Biochemist: How does a small protein grip a surface where greasy side chains lie among negative charges? The site is a helix bearing leucines, valines and acidic residues, together with nearby loops, on a DUF6455 domain-containing protein from Hyphomicrobiales.

The target sequence, possibly one domain of the protein, is: MRVDTIDERLALFRQMMIRAGFDPQFPLIPDEALRAGAQRCLGCQSGEECRDWLRQAEPGAPVPDFCRNAAHFAEWAAGQVTVEQDALDEAVHSLDR

The starting design, a 63-residue minibinder, is: SPILRFFIRVARHRAHLWSIKQLEKLIRFHQLMLERGPSEKERREILEIIAELRRILRRKRAQ

In silico complex, binder last:
Amino acid sequence: MRVDTIDERLALFRQMMIRAGFDPQFPLIPDEALRAGAQRCLGCQSGEECRDWLRQAEPGAPVPDFCRNAAHFAEWAAGQVTVEQDALDEAVHSLDR
Amino acid sequence: SPILRFFIRVARHRAHLWSIKQLEKLIRFHQLMLERGPSEKERREILEIIAELRRILRRKRAQ
């Protein structure tokens, strides 16, 4: 059985978030939700699968089901995309005169 | 420009999640910003982003 350090596991959490489409500088995610996601990752037994997926997956591939955060990442990313697309619609309208 | 910087970061981090139609609109936004007379530094960055968005579009259209 392989045991990651806390720092190693949190690095995987950050990498998974970035691969899910998050920019940490533009979070729509409350700190409580981020902490819960990190805790799910610290308790996760799938570190090897996570590393393998991070190495092999194409950009934009959905986070796989072994990840306890997969549904959360998908929901958070969809929310960010919606906000960004609404902002884009407004910006283009304003610029089109 | 705060709005330009915002969408440059969107393009870099999340454009691969966007639909073809929304990517076309994101490119349109950057083209409109070019028409507004950006600084030389901003202009180079906008052109780089448009090129990257076109690469992402090509991948999506090939699927």

Structural biologist: A binder has to cover nonpolar surface without stranding charged groups away from water. This one lays its first helix across the target's loop around Asp23 and its helix around Glu84, while its second helix follows the target from Gln85 to Asp96. All the structures and binding effects here come from a prediction model, not from experiments.

Biochemist: Each mutant is compared with the parent, the best design so far. What do F7N and R14F, both in the first helix, do?

Structural biologist: Predicted binding is greatly reduced, and the parent stays. Binder Phe7 normally rests on target Ala87 and Leu88, while binder Arg14 forms a salt bridge with target Glu84 and a hydrogen bond to the Gly21 backbone. The mutant cannot be placed reliably, so its contacts are unknown, but it gives up both a nonpolar ring and a complementary charge.

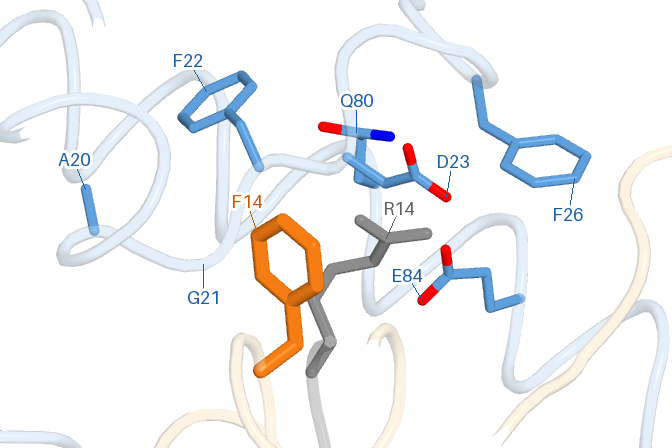
R14F, with the mutant laid onto the parent's pose, shows the old side chain in gray, the new one in orange and target residues including Gly21, Gln80 and Glu84 in blue. Only one of the repeated predictions is pictured each time, with dashes for its possible hydrogen bonds; only those that persist from model to model count as bonds in the text.

Biochemist: What about I3L with L17S, in the same helix?

Structural biologist: Predicted binding is essentially unchanged, and neither is kept. Binder position 3 only grazes target Ala91 with either side chain. Serine at 17 loses the leucine's contact with target Val81, which suggests that this contact is dispensable here.

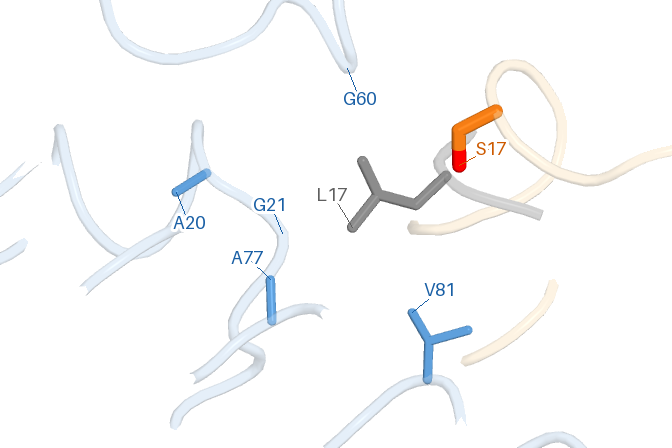
L17S is shown near target Ala20, Gly21, Ala77 and Val81.

Biochemist: And W18Y with Q31E?

Structural biologist: The modelled interaction gets stronger, and this becomes the parent. Trp18, in the loop after the binder's first helix, lies against target Val81, Glu84, Gln85 and Leu88. Tyrosine covers less, but keeps Val81 and adds a hydrogen bond to Glu84, a good partner for its hydroxyl. That may explain the gain, although Glu31 in the binder's second helix could contribute without any lasting target contact.

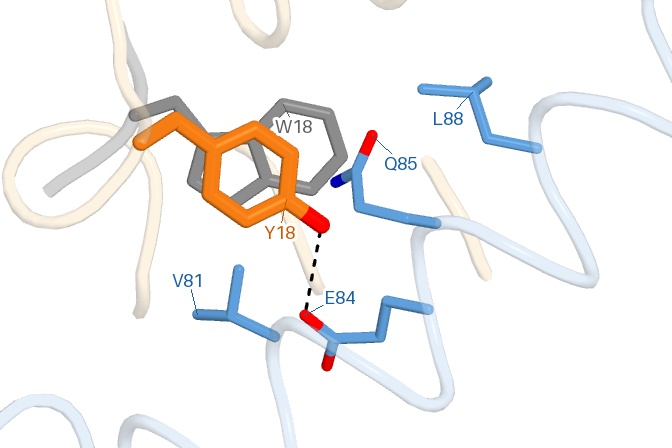
W18Y is shown with target Val81, Glu84, Gln85 and Leu88.

Biochemist: How does R14N with L26I fare?

Structural biologist: It is predicted to impair binding severely, so it is dropped. Binder Asn14 hydrogen-bonds to target Glu84, but the salt bridge and the contacts with Gly21 and Gln80 disappear. Binder Ile26, in the second helix, still meets target Leu88, so I suspect the shorter, neutral residue at 14.

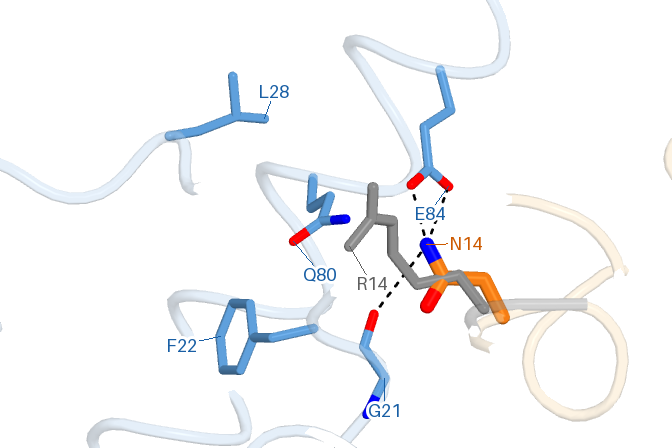
R14N is shown among target Gly21, Gln80 and Glu84.

Biochemist: What if R14N comes with R28E instead?

Structural biologist: Predicted binding is reduced, and the parent stands. This time binder Asn14 hydrogen-bonds to both target Glu84 and the Gly21 backbone, though it has no charge to offer. In the second helix, R28E trades a salt bridge with target Asp96 for a like charge beside it, while adding contact with Val92. Either lost charge pair could matter.

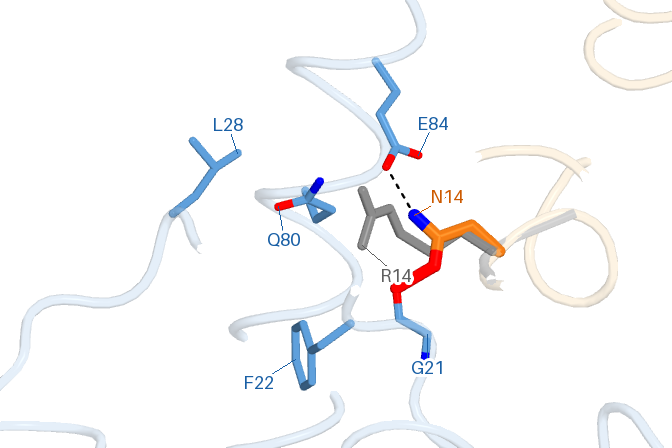
R14N is shown beside target Gly21, Phe22 and Glu84.

Biochemist: What happens with H13R and K25L?

Structural biologist: The modelled interaction gets weaker, and both are left behind. His13 in the binder's first helix sits against target Asp23, whereas arginine only brushes that loop despite its attractive charge. Leu25 in the second helix keeps contact with target Leu88 and Asp89 and reaches Val92, but forfeits the lysine's salt bridge to Asp89. The two effects cannot be separated.

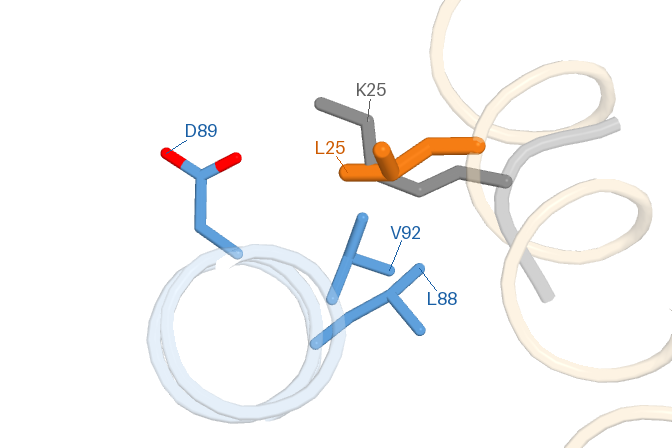
K25L is shown with target Leu88, Asp89 and Val92.

Biochemist: And H16Q with L17S, at the end of the first helix?

Structural biologist: That pair is predicted to be damaging and is not retained. Binder His16 hydrogen-bonds to the backbone of target Arg19 and leans on Gly60; glutamine loses both and only skims Pro59. Binder Ser17 makes no lasting contact. Since L17S is tolerated in an earlier mutant, H16Q is the likelier cause, though the parent differs.

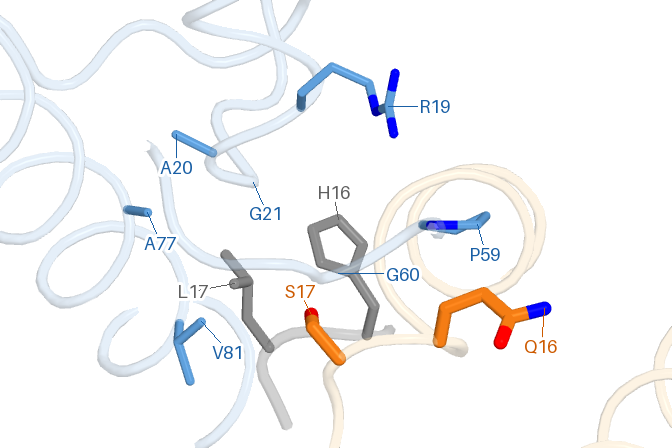
H16Q and L17S are shown near target Arg19, Pro59, Gly60 and Val81.

Biochemist: What does Y18W with I49T give?

Structural biologist: It is predicted to impair binding, so Tyr18 stays. Tryptophan regains its broad contact with the target helix but loses the hydrogen bond to Glu84. Position 49, in the binder's third helix, has no persistent target contact either way. Both directions of the swap hint that the hydrogen bond outweighs bulk, although each includes a second mutation.

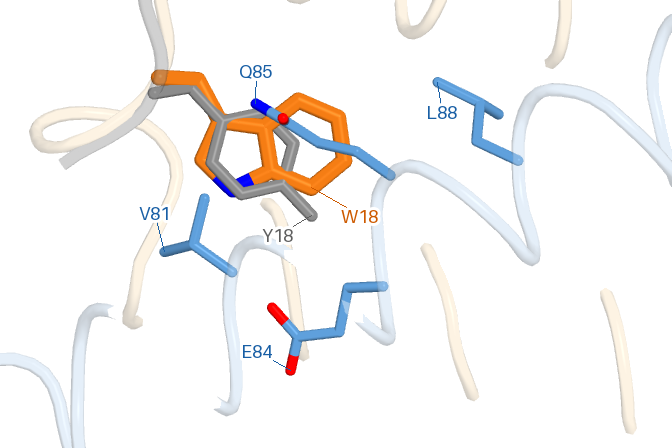
Y18W is shown against target Val81, Glu84, Gln85 and Leu88.

Biochemist: How about R14H with Q22N?

Structural biologist: Predicted binding is reduced, leaving the parent in place. Binder His14 hydrogen-bonds to target Glu84 and the Gly21 backbone, and Asn22 in the binder's second helix gains a hydrogen bond to target Gln85. These apparently fail to make up for the salt bridge, which a mostly neutral histidine is ill suited to provide.

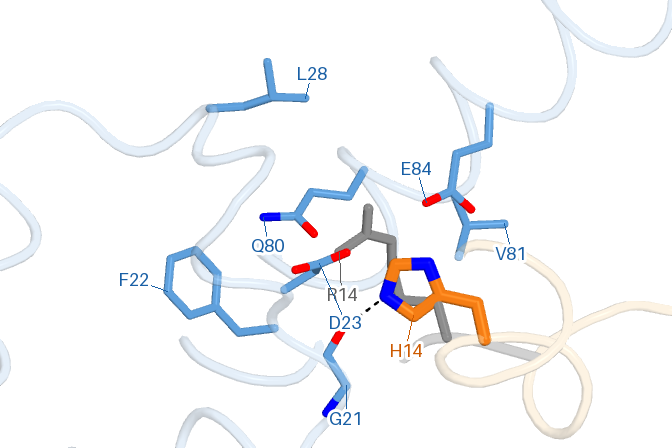
R14H is shown with target Gly21, Gln80, Val81 and Glu84.

Biochemist: And F7S together with R14I?

Structural biologist: They are predicted to be highly damaging and are discarded. No dependable arrangement of the complex emerges. I can only infer that serine is too small and polar to cover target Ala87 and Leu88, and that isoleucine offers nothing to the charge on Glu84.

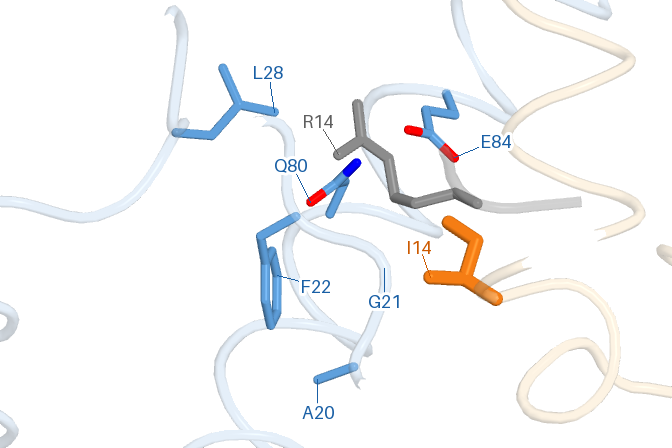
R14I is shown near target Gly21, Gln80 and Glu84.

Biochemist: What does H13F do alone?

Structural biologist: It is predicted to improve binding and joins the parent. Binder Phe13 keeps the histidine's contact with target Asp23 and adds one with Phe22. As a lone mutation it earns the credit, probably because a larger, less polar ring fits this loop better.

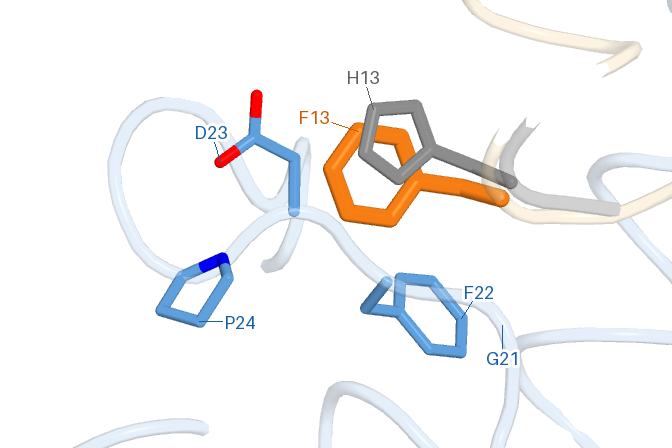
H13F is shown beside target Gly21, Phe22, Asp23 and Pro24.

Biochemist: What about H16F with I49S?

Structural biologist: The pair is predicted to be advantageous, and both are carried forward. Binder Phe16 gives up the hydrogen bond to target Arg19 but lies against Gly21 as well as Gly60. Glycines leave their backbone accessible, which may suit a flat ring. Binder Ser49 has no lasting target contact, so its share is unclear.

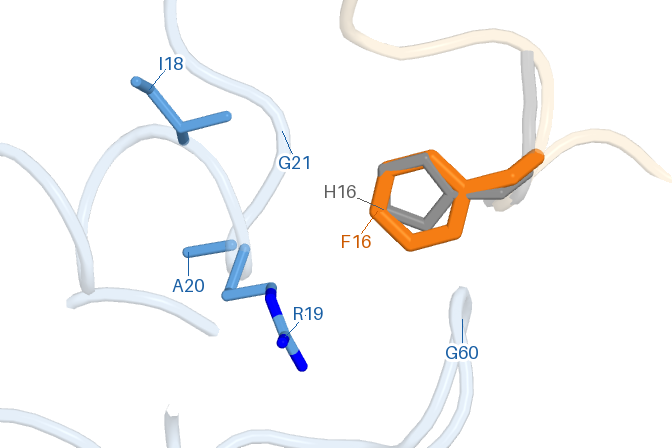
H16F is shown with target Arg19, Gly21 and Gly60.

Biochemist: How do R14Q and Q22L compare with that parent?

Structural biologist: The modelled interaction gets much weaker, and neither is adopted. Binder Gln14 hydrogen-bonds to target Gln80 but loses the Glu84 salt bridge and the bond to the Gly21 backbone. Binder Leu22 still touches target Gln85, so suspicion again falls on removing the arginine.

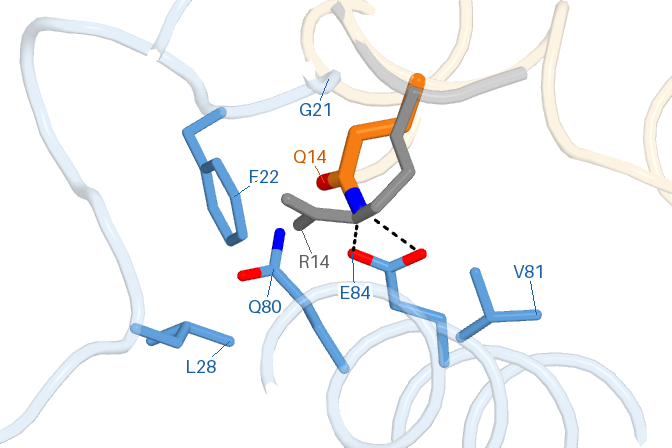
R14Q is shown among target Gly21, Gln80, Val81 and Glu84.

Biochemist: And R36K, at the end of the second helix?

Structural biologist: It is predicted to be tolerated, with no clear gain, so the parent keeps Arg36. Lysine still lies against target Leu95 but lacks the arginine's hydrogen bond to that residue's backbone. This peripheral bond seems to add little.

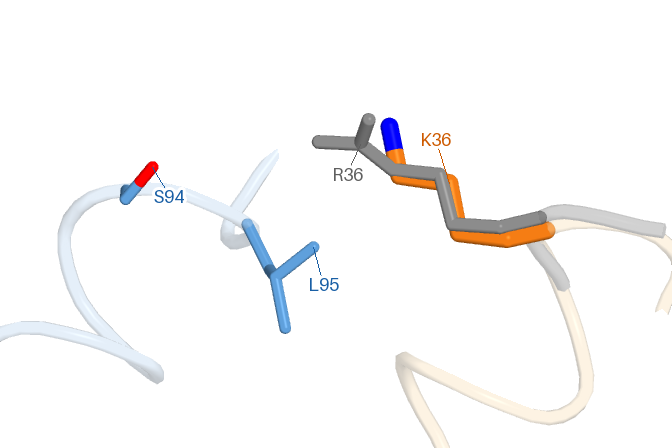
R36K is shown next to target Ser94 and Leu95.

Biochemist: What does F7L do alone?

Structural biologist: Predicted binding is sharply reduced, and Phe7 stays. Leucine loses target Ala87 and scarcely reaches Leu88. Farther away, binder Arg28 loses its salt bridge to target Asp96, and binder Leu32 leaves target Val92 and Leu95. A new salt bridge from binder Arg59 to target Glu58 does not compensate. Being nonpolar is evidently not enough, and the ring may help seat the whole binder.

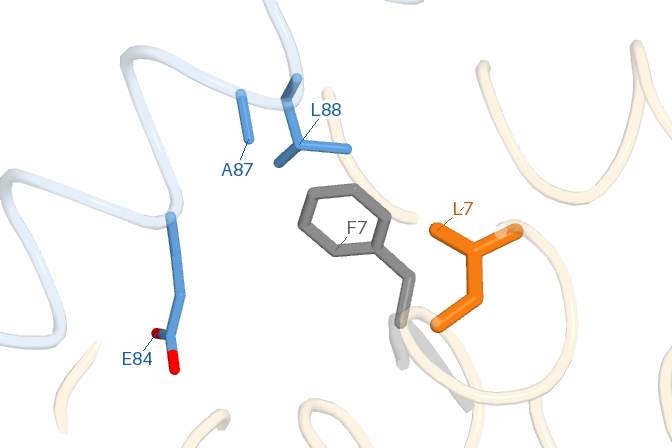
F7L is shown with target Glu84, Ala87 and Leu88.

Biochemist: What about F7S with K25W?

Structural biologist: This mutant is predicted to impair binding greatly and is set aside. Binder Ser7 makes only glancing contact with target Leu88. Binder Trp25 rests on target Asp89 and Val92, without the lysine's salt bridge. Given F7L, losing the ring at 7 could be enough, though K25W may add to the cost.

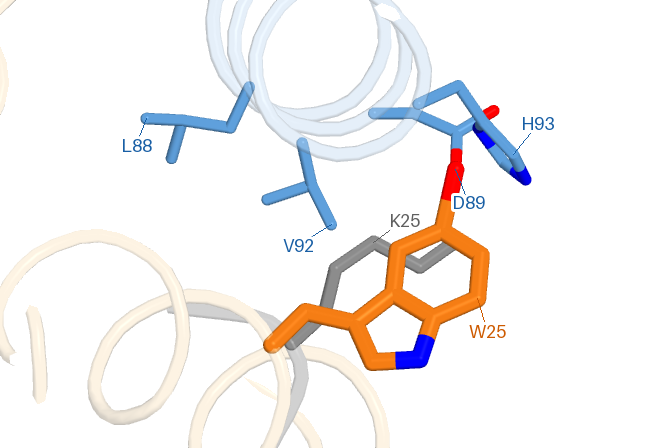
K25W is shown near target Leu88, Asp89, Val92 and His93.

Biochemist: Which design comes out best overall?

Structural biologist: The one carrying H13F, H16F, W18Y, Q31E and I49S. Its predicted binding is greatly improved over the start, and its interface is modelled with confidence.

Its sequence is: SPILRFFIRVARFRAFLYSIKQLEKLIRFHELMLERGPSEKERREILESIAELRRILRRKRAQ

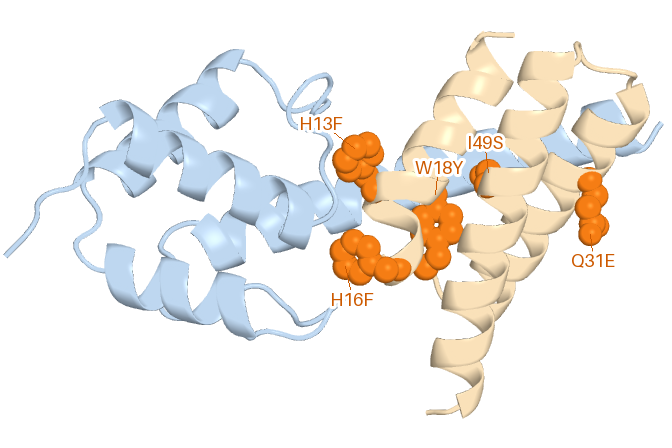
The whole final complex is shown with the target in pale blue, the binder in pale orange and the side chains that differ from the start as orange spheres.

Biochemist: So what does this target want from a binder?

Structural biologist: The predictions favor phenylalanine at binder position 7, over target Ala87 and Leu88, and arginine at 14, linking target Glu84 to the Gly21 backbone. They also favor phenylalanines at 13 and 16 against the target's loops, and tyrosine at 18 to touch target Val81 and hydrogen-bond to Glu84. Single mutations support positions 7 and 13, while the others rest on paired ones.

Along the second helix, the favored design covers the target's Leu88 to Leu95 stretch with nonpolar Leu26, Phe29, Leu32 and Met33, and its Lys25 and Arg28 pair with target Asp89 and Asp96. The predictions argue against smaller side chains at 7, against neutral ones at 14 even when they hydrogen-bond, and, less certainly, against removing the positive charges at 25 and 28.